# Fitting a nanobody to a CRAL/TRIO N-terminal domain protein

The surface covered by the binder is a largely helical patch, bordered by loops, where aromatic side chains lie among polar and charged ones. It belongs to a CRAL/TRIO N-terminal domain-containing protein from Rhizoclosmatium globosum, and the binder is a 122-residue nanobody.

Target sequence: MTPDQQKRIDDLRAEVPSLISSLRNVTPEESQWLHQWASEERLTEFLEISEWDSWAASFKLKQTLQWRKEFGLQTKMTPAVRGLDYAC

Starting nanobody: QVQLVESGGGVVQAGGSLRLSCAASGSSFRIITMAWYRQAPGNVRRLVAAIFVSDGSANYEDSVRGRFTISRDNAENTVSLQMNSLKPEDTAIYYCNVFYRDLDEGEGGESWGQGTQVTVSS

Modelled complex:
Amino acid sequence: MTPDQQKRIDDLRAEVPSLISSLRNVTPEESQWLHQWASEERLTEFLEISEWDSWAASFKLKQTLQWRKEFGLQTKMTPAVRGLDYAC
Amino acid sequence: QVQLVESGGGVVQAGGSLRLSCAASGSSFRIITMAWYRQAPGNVRRLVAAIFVSDGSANYEDSVRGRFTISRDNAENTVSLQMNSLKPEDTAIYYCNVFYRDLDEGEGGESWGQGTQVTVSS
């Protein structure tokens, strides 16, 4: 992990509250578990699949947060986003 | 599955304009976002512009803001990218992208177009 990569992770993590608040029809309970879901490890994976493009990573993160809110946690995803599902 | 058909690429002189179009087709899906990516020679594919279907909000890469406009037609499931004041650095293969919900399976999905070449000569 380079210092530049760590900065991009930190910047994306700082965006998470605004990404969640921008989602349509999010309840306080949904907001809480979306915040918990968006761990540093998951943020790192969004950056990796986006070729470390911070703006593209932020966009894909928002797409995934909206989808997880609509389908709930643990809902299966297509191969293109399956690697971002951390269901245990 | 959602299939995408792109059109509108070509060769244009710097300062010119092009309009890309992408139509989504398939059954039993709900689109969440429509987007355009581009890939210049020797580079990775990068997001250029995106639009969220739920509220119509549009987002742009800084280098194209004010020059490119993304828009969609809800009735046709079509997204367009109007590219004005084109520069040689805009030369790339442009890809349409759709992120969607599969209504039969309840899963999320992502589809890519075949790509359309845009070449801006100086």

All structures and outcomes here come from computing and comparing models, and none is measured. Each variant is compared with the template, the best design up to that point. Numbering is sequential along each chain and follows no antibody scheme. CDR1, CDR2 and CDR3 are the nanobody's binding loops.

## Variant 1

Problem: What does I32V+G108P+G109A, in CDR1 and CDR3, do to the starting nanobody?

Solution: It is predicted to improve binding and becomes the template. The starting design cannot be placed reliably, whereas now Val32 rests against target Gln66 and Pro108 against target Trp67 and Tyr86. Ala109 has no consistent partner. Replacing two flexible glycines may stiffen CDR3 into a useful shape, though the three replacements are not tested separately.

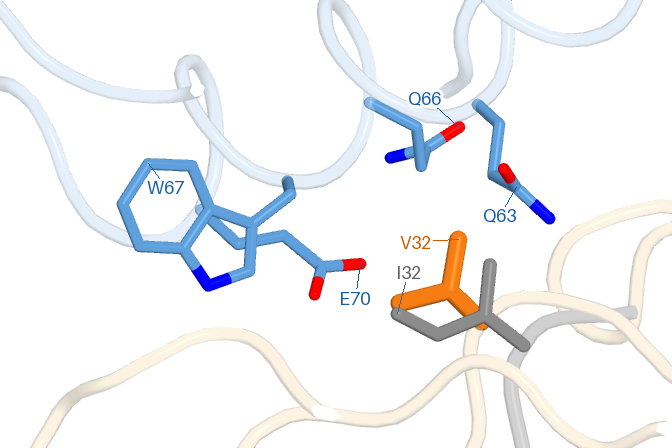
I32V is shown with the old side chain in gray, the new one in orange, and target Gln63, Gln66, Trp67 and Glu70 in blue. These views use one predicted model apiece and draw its polar contacts as dashes; the text goes by what most predictions agree on, which may be fewer bonds.

## Variant 2

Problem: How does F52Y+P108T, in CDR2 and CDR3, fare?

Solution: Predicted affinity is far lower. In the template, Phe52 lies against target Phe59, Lys62 and Gln63, and Pro108 meets two aromatic rings. The variant has no reliable placement. Both replacements introduce a hydroxyl, which may be costly to bury.

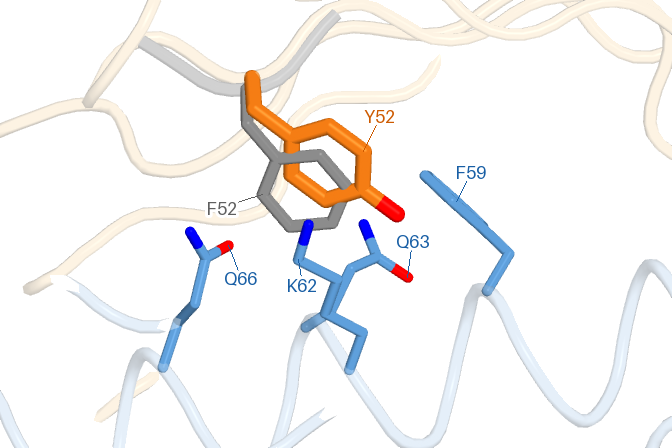
F52Y appears beside target Phe59, Lys62, Gln63 and Gln66.

## Variant 3

Problem: What follows from T33V+F52L, in CDR1 and CDR2?

Solution: The pair is predicted to destabilize the complex greatly, leaving its arrangement uncertain. Binder Thr33 touches target Phe59 and hydrogen-bonds to target Gln63. Valine has a similar shape but lacks the hydroxyl, while leucine lacks the flat ring of Phe52. Either loss could matter.

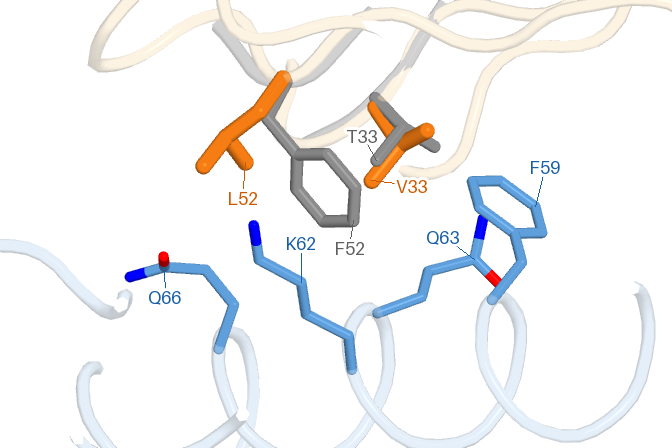
F52L and T33V are overlaid on the template's pose near target Phe59, Lys62, Gln63 and Gln66.

## Variant 4

Problem: What happens with S54G+P108F, in CDR2 and CDR3?

Solution: The modelled interaction gets much weaker, and no clear binding mode remains. Binder Ser54 hydrogen-bonds to target Gln66, and glycine removes its side chain. Phenylalanine could in principle stack with target Trp67, but it is bulkier than proline and does not restrain the backbone in the same way.

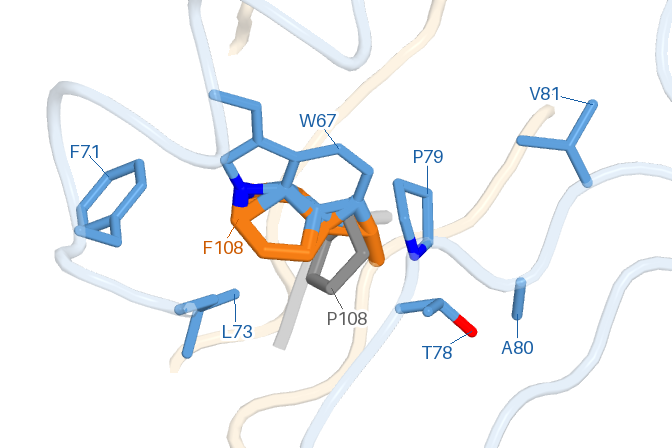
P108F is shown with target residues including Trp67, Phe71, Pro79 and Val81.

## Variant 5

Problem: How does A50L+S54A, both in CDR2, affect the complex?

Solution: It is predicted to impair binding severely, and the nanobody's position becomes uncertain. Binder Ala50 sits against target Phe59, where leucine may find too little room. Alanine at 54 has no hydroxyl to offer target Gln66.

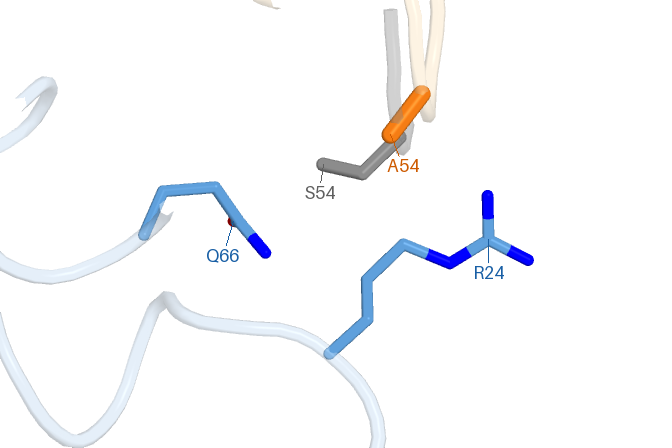
S54A appears with target Arg24 and Gln66.

## Variant 6

Problem: What is the effect of F52I+P108D?

Solution: This variant is predicted to bind far more weakly and cannot be placed with confidence. Branched isoleucine may fit poorly where Phe52 meets target Phe59. Aspartate brings a charge to the spot where proline makes nonpolar contact with target Trp67 and Tyr86.

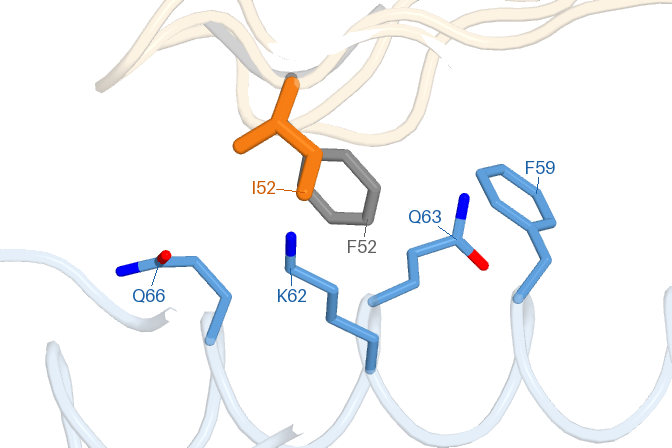
F52I is overlaid on the template's pose beside target Phe59, Lys62, Gln63 and Gln66.

## Variant 7

Problem: How does T33N+E107H, in CDR1 and CDR3, compare with the template?

Solution: Predicted affinity is lower, with no dependable binding geometry. Asparagine can form hydrogen bonds, but perhaps cannot copy threonine's fit against target Phe59 and Gln63. Histidine changes both shape and charge where binder Glu107 leans on target Pro79.

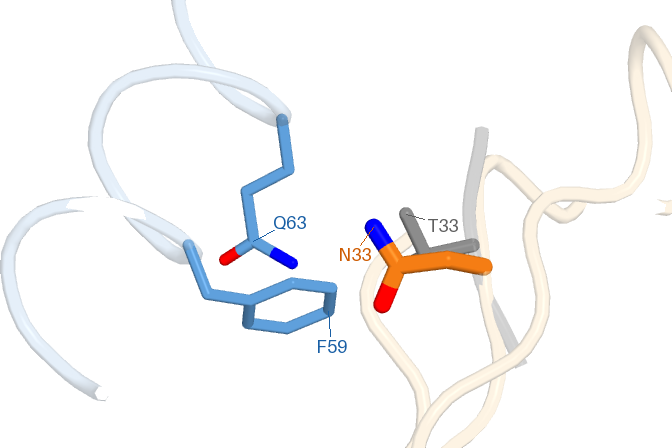
T33N is shown with target Phe59 and Gln63.

## Variant 8

Problem: What comes of R30W+S54T+P108I, one replacement in each binding loop?

Solution: The modelled interaction gets far weaker and loses its defined arrangement. Binder Arg30 only grazes target Glu70, so the likelier causes are an extra methyl near the hydrogen bond to target Gln66, or the loss of proline beside target Trp67 and Tyr86.

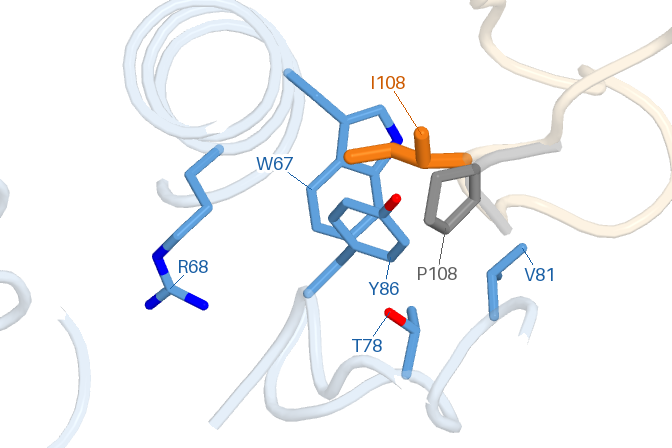
P108I is overlaid on the template's pose with target Trp67, Arg68, Thr78, Val81 and Tyr86.

## Variant 9

Problem: What does R30Y+V32I, both in CDR1, do?

Solution: It is predicted to stabilize the complex and becomes the template. Ile32, the starting residue, keeps valine's contact with target Gln66 and also reaches Trp67. Tyr30 merely brushes target Glu70, as arginine does. Isoleucine's extra carbon is thus a plausible source of the gain, although tyrosine may contribute.

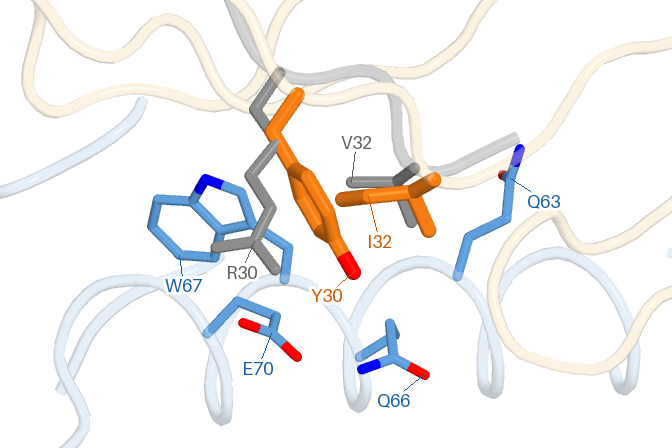
V32I and R30Y appear with target Gln63, Gln66, Trp67 and Glu70.

## Variant 10

Problem: How does S54D+G106M+P108M, in CDR2 and CDR3, fare?

Solution: It is predicted to bind much more weakly, with no settled placement. In this template, Ser54 lies against target Arg24 and shares a backbone hydrogen bond with it, while Gly106 skims target Trp67 and Phe71. Methionines in place of glycine and proline may distort CDR3, and the new charge at 54 could also play a part.

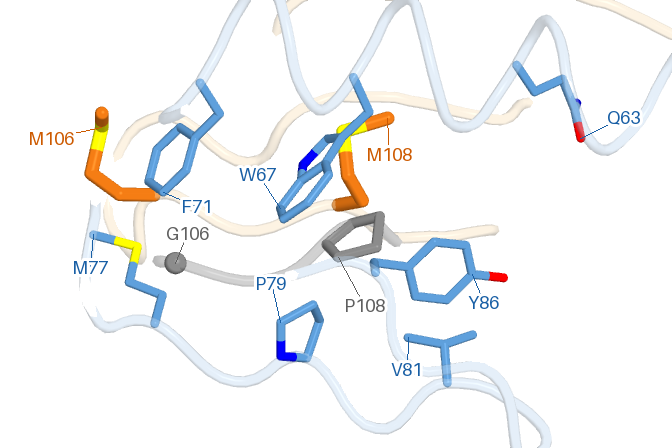
P108M and G106M are overlaid on the template's pose among target residues including Trp67, Phe71, Met77 and Tyr86.

## Variant 11

Problem: What happens with S57E+F99W+E105D, in CDR2 and CDR3?

Solution: Predicted affinity falls sharply, and the binding mode becomes unclear. Binder Ser57 and Glu105 make only glancing contact with target Lys62 and Phe71, respectively. Phe99, however, nestles against target Gln63, Trp67 and Tyr86, a space that tryptophan may overfill.

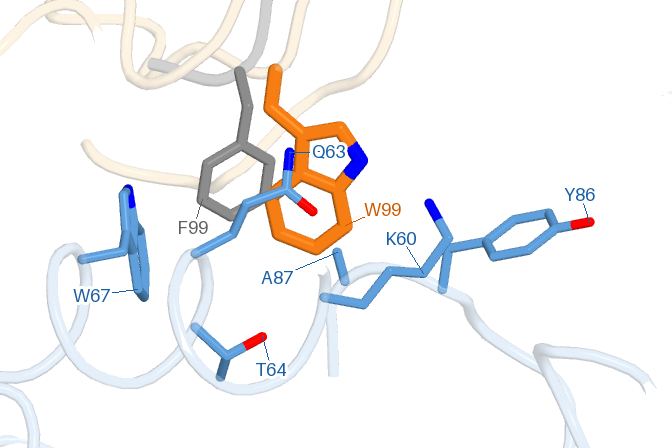
F99W is shown with target residues including Lys60, Gln63, Trp67 and Tyr86.

## Variant 12

Problem: What is the effect of N59H+R101K, in CDR2 and CDR3?

Solution: Predicted affinity is essentially unchanged, so the template stays. Binder His59 keeps a faint contact with target Trp55 and adds another with Lys62. Lys101 preserves arginine's positive charge and its packing against target Phe71, which fits the similar result.

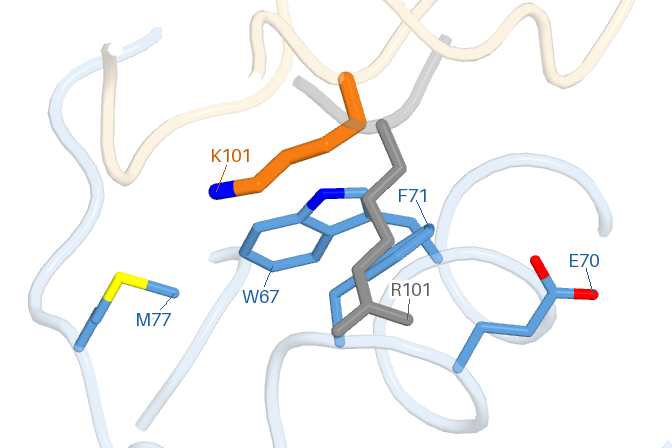
R101K appears with target Trp67, Glu70, Phe71 and Met77.

## Variant 13

Problem: What follows from Y30R+R101E, in CDR1 and CDR3?

Solution: The variant is predicted to bind far more tightly and becomes the template. Glu101 still lies against target Phe71 and adds a hydrogen bond to target Trp67. Glutamate can accept such a bond from a tryptophan ring NH, which arginine and lysine side chains cannot.

The restored Arg30 now rests on target Phe71, and binder Ile32 reaches that ring too. Since Arg30 is peripheral in an earlier template, the charge reversal at 101 may help CDR1 settle, but the two replacements are made together.

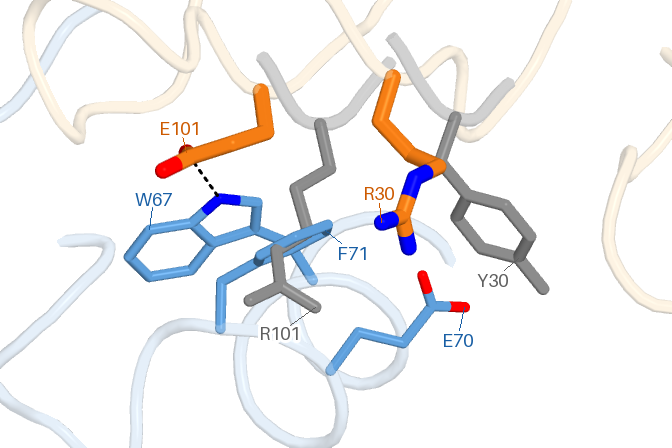
R101E and Y30R are shown with target Trp67, Glu70 and Phe71.

## Variant 14

Problem: How does F99W+L103V+E110I, all in CDR3, affect the design?

Solution: It is predicted to destabilize the complex severely, and no trustworthy arrangement emerges. Isoleucine cannot replace the salt bridge from binder Glu110 to target Lys60, and tryptophan may again crowd position 99. Binder Leu103 hardly meets target Phe71, making it a less obvious cause.

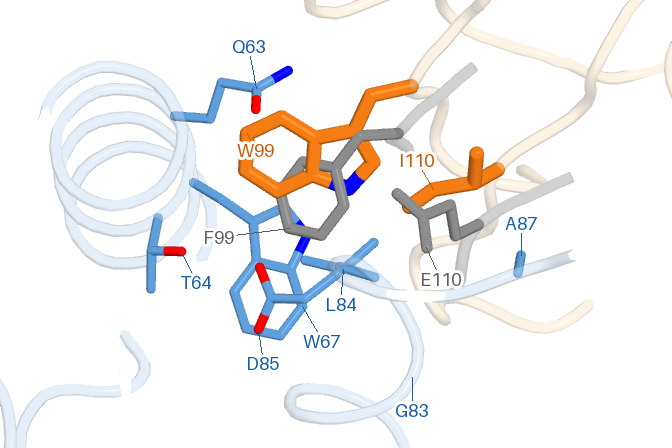
F99W and E110I appear among target residues including Gln63, Thr64, Trp67 and Asp85.

## Variant 15

Problem: What does I32Y+F99K do?

Solution: The modelled interaction gets much weaker, with the nanobody's position unresolved. Binder Ile32 fits among target Gln66, Trp67 and Phe71, where tyrosine may be too large. Lysine at 99 trades a ring for a flexible, charged chain that probably covers target Trp67 and Tyr86 less well.

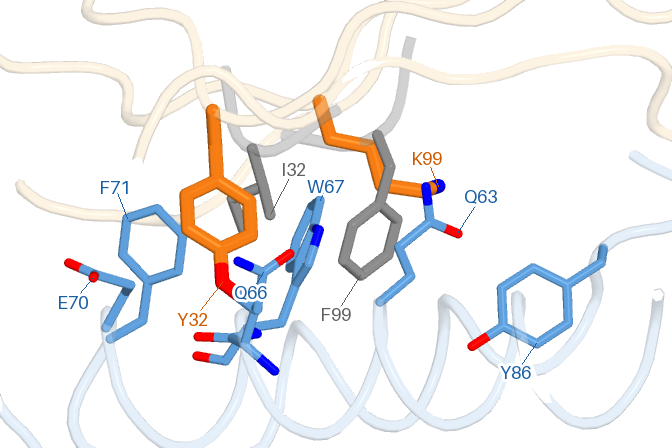
I32Y and F99K are shown with target residues including Gln66, Trp67, Phe71 and Tyr86.

## Variant 16

Problem: How does S54T+F99N+P108L compare with the template?

Solution: Predicted affinity is far lower, and the nanobody shifts. Asn99 retains only target Gln63 and Leu108 only target Trp67, so both lose Tyr86. Position 54 exchanges its hydrogen bond to target Gln66 for a backbone one to target Arg24. Binder Thr33 gains packing against target Gln63, but Glu101 loses its bond to target Trp67. Poorer engagement of the aromatic patch plausibly outweighs the new contacts.

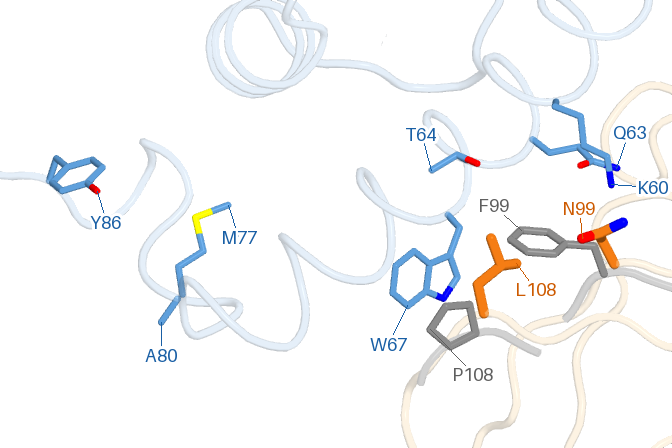
P108L and F99N appear with target residues including Gln63, Trp67, Met77 and Tyr86.

## Variant 17

Problem: What comes of T33N+P108V?

Solution: The pair is predicted to impair binding greatly, leaving no clear placement. Asparagine may again disturb the hydrogen bond to target Gln63. Valine is nonpolar and close to proline in size, but lacks the ring that may hold CDR3 against target Trp67 and Tyr86.

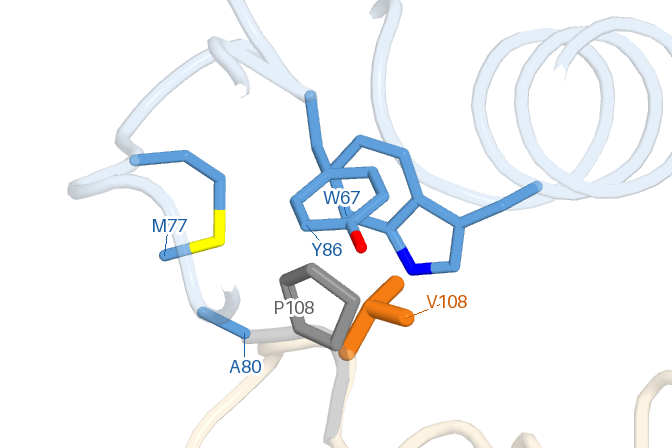
P108V is overlaid on the template's pose beside target Trp67, Met77, Ala80 and Tyr86.

## Variant 18

Problem: What happens with S57R+N59S, both in CDR2?

Solution: The nanobody is predicted to bind far more weakly and sits differently. Arg57 loses serine's slight contact with target Lys62 and finds no steady partner, while binder Ser59 still grazes target Trp55. These small contact changes do not explain so large a loss.

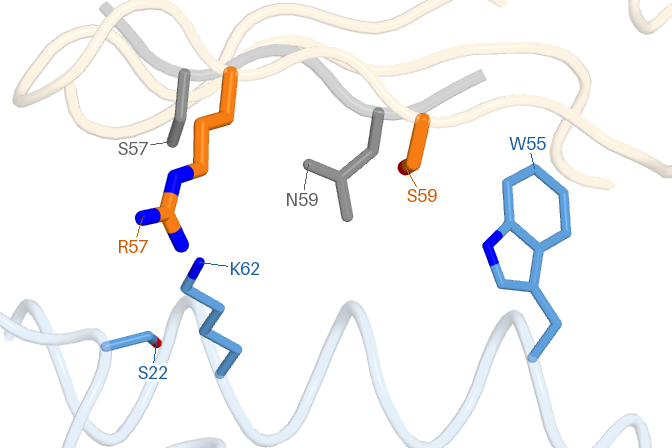
N59S and S57R are shown with target Ser22, Trp55 and Lys62.

## Variant 19

Problem: How does A50L+F99L fare?

Solution: The modelled interaction gets far weaker, and its geometry is uncertain. Leucine may be too big where Ala50 faces target Phe59, yet lack the broad face that Phe99 presents to target Gln63, Trp67 and Tyr86. Staying hydrophobic appears insufficient.

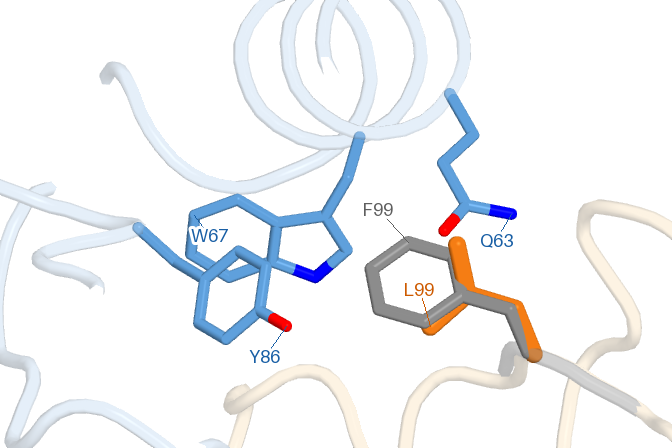
F99L is overlaid on the template's pose with target Gln63, Trp67 and Tyr86.

## The resulting design

The best design is variant 13: QVQLVESGGGVVQAGGSLRLSCAASGSSFRIITMAWYRQAPGNVRRLVAAIFVSDGSANYEDSVRGRFTISRDNAENTVSLQMNSLKPEDTAIYYCNVFYEDLDEGEPAESWGQGTQVTVSS

Its predicted affinity is far higher than that of the start, and its interface is modelled with confidence. Positions 30 and 32 have returned to their original residues, so the net change is R101E+G108P+G109A, all in CDR3.

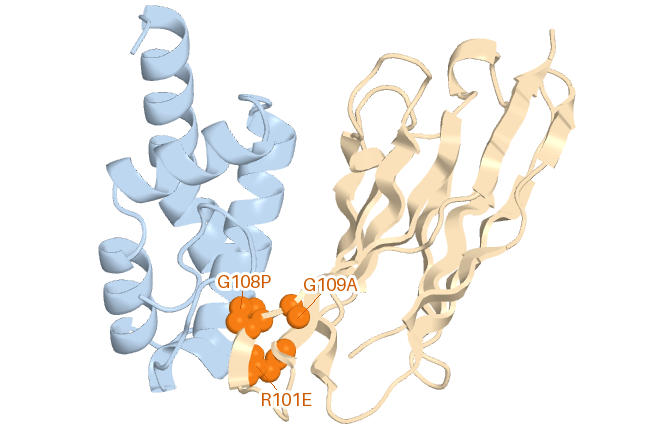
The whole final complex is shown with the target in pale blue, the binder in pale orange, and side chains that differ from the start as orange spheres.

## What this target wants from a binder

The predictions favor close coverage of target Trp67, Phe71 and Tyr86. The binder supplies a phenyl ring at 99, a rigid proline at 108, a branched nonpolar isoleucine at 32 and a hydrogen-bond-accepting glutamate at 101, with Arg30 alongside. Around target Phe59, Gln63 and Gln66, they favor phenylalanine at 52, a small alanine at 50, and the short hydroxyl-bearing side chains of Thr33 and Ser54.

Salt bridges join binder Glu110 to target Lys60 and binder Arg46 to target Asp53. The nanobody's framework residues Leu47 and Glu61 cover target Trp55, although no framework position is varied.

The predictions disfavor giving up Pro108, exchanging either phenylalanine even for another aromatic residue, enlarging Ala50, altering Thr33 or Ser54, removing the charge at 110, or adding one at 57. Each of these is tested only alongside other replacements, so the advice is firmest where different combinations agree, at binder positions 52, 54, 99 and 108.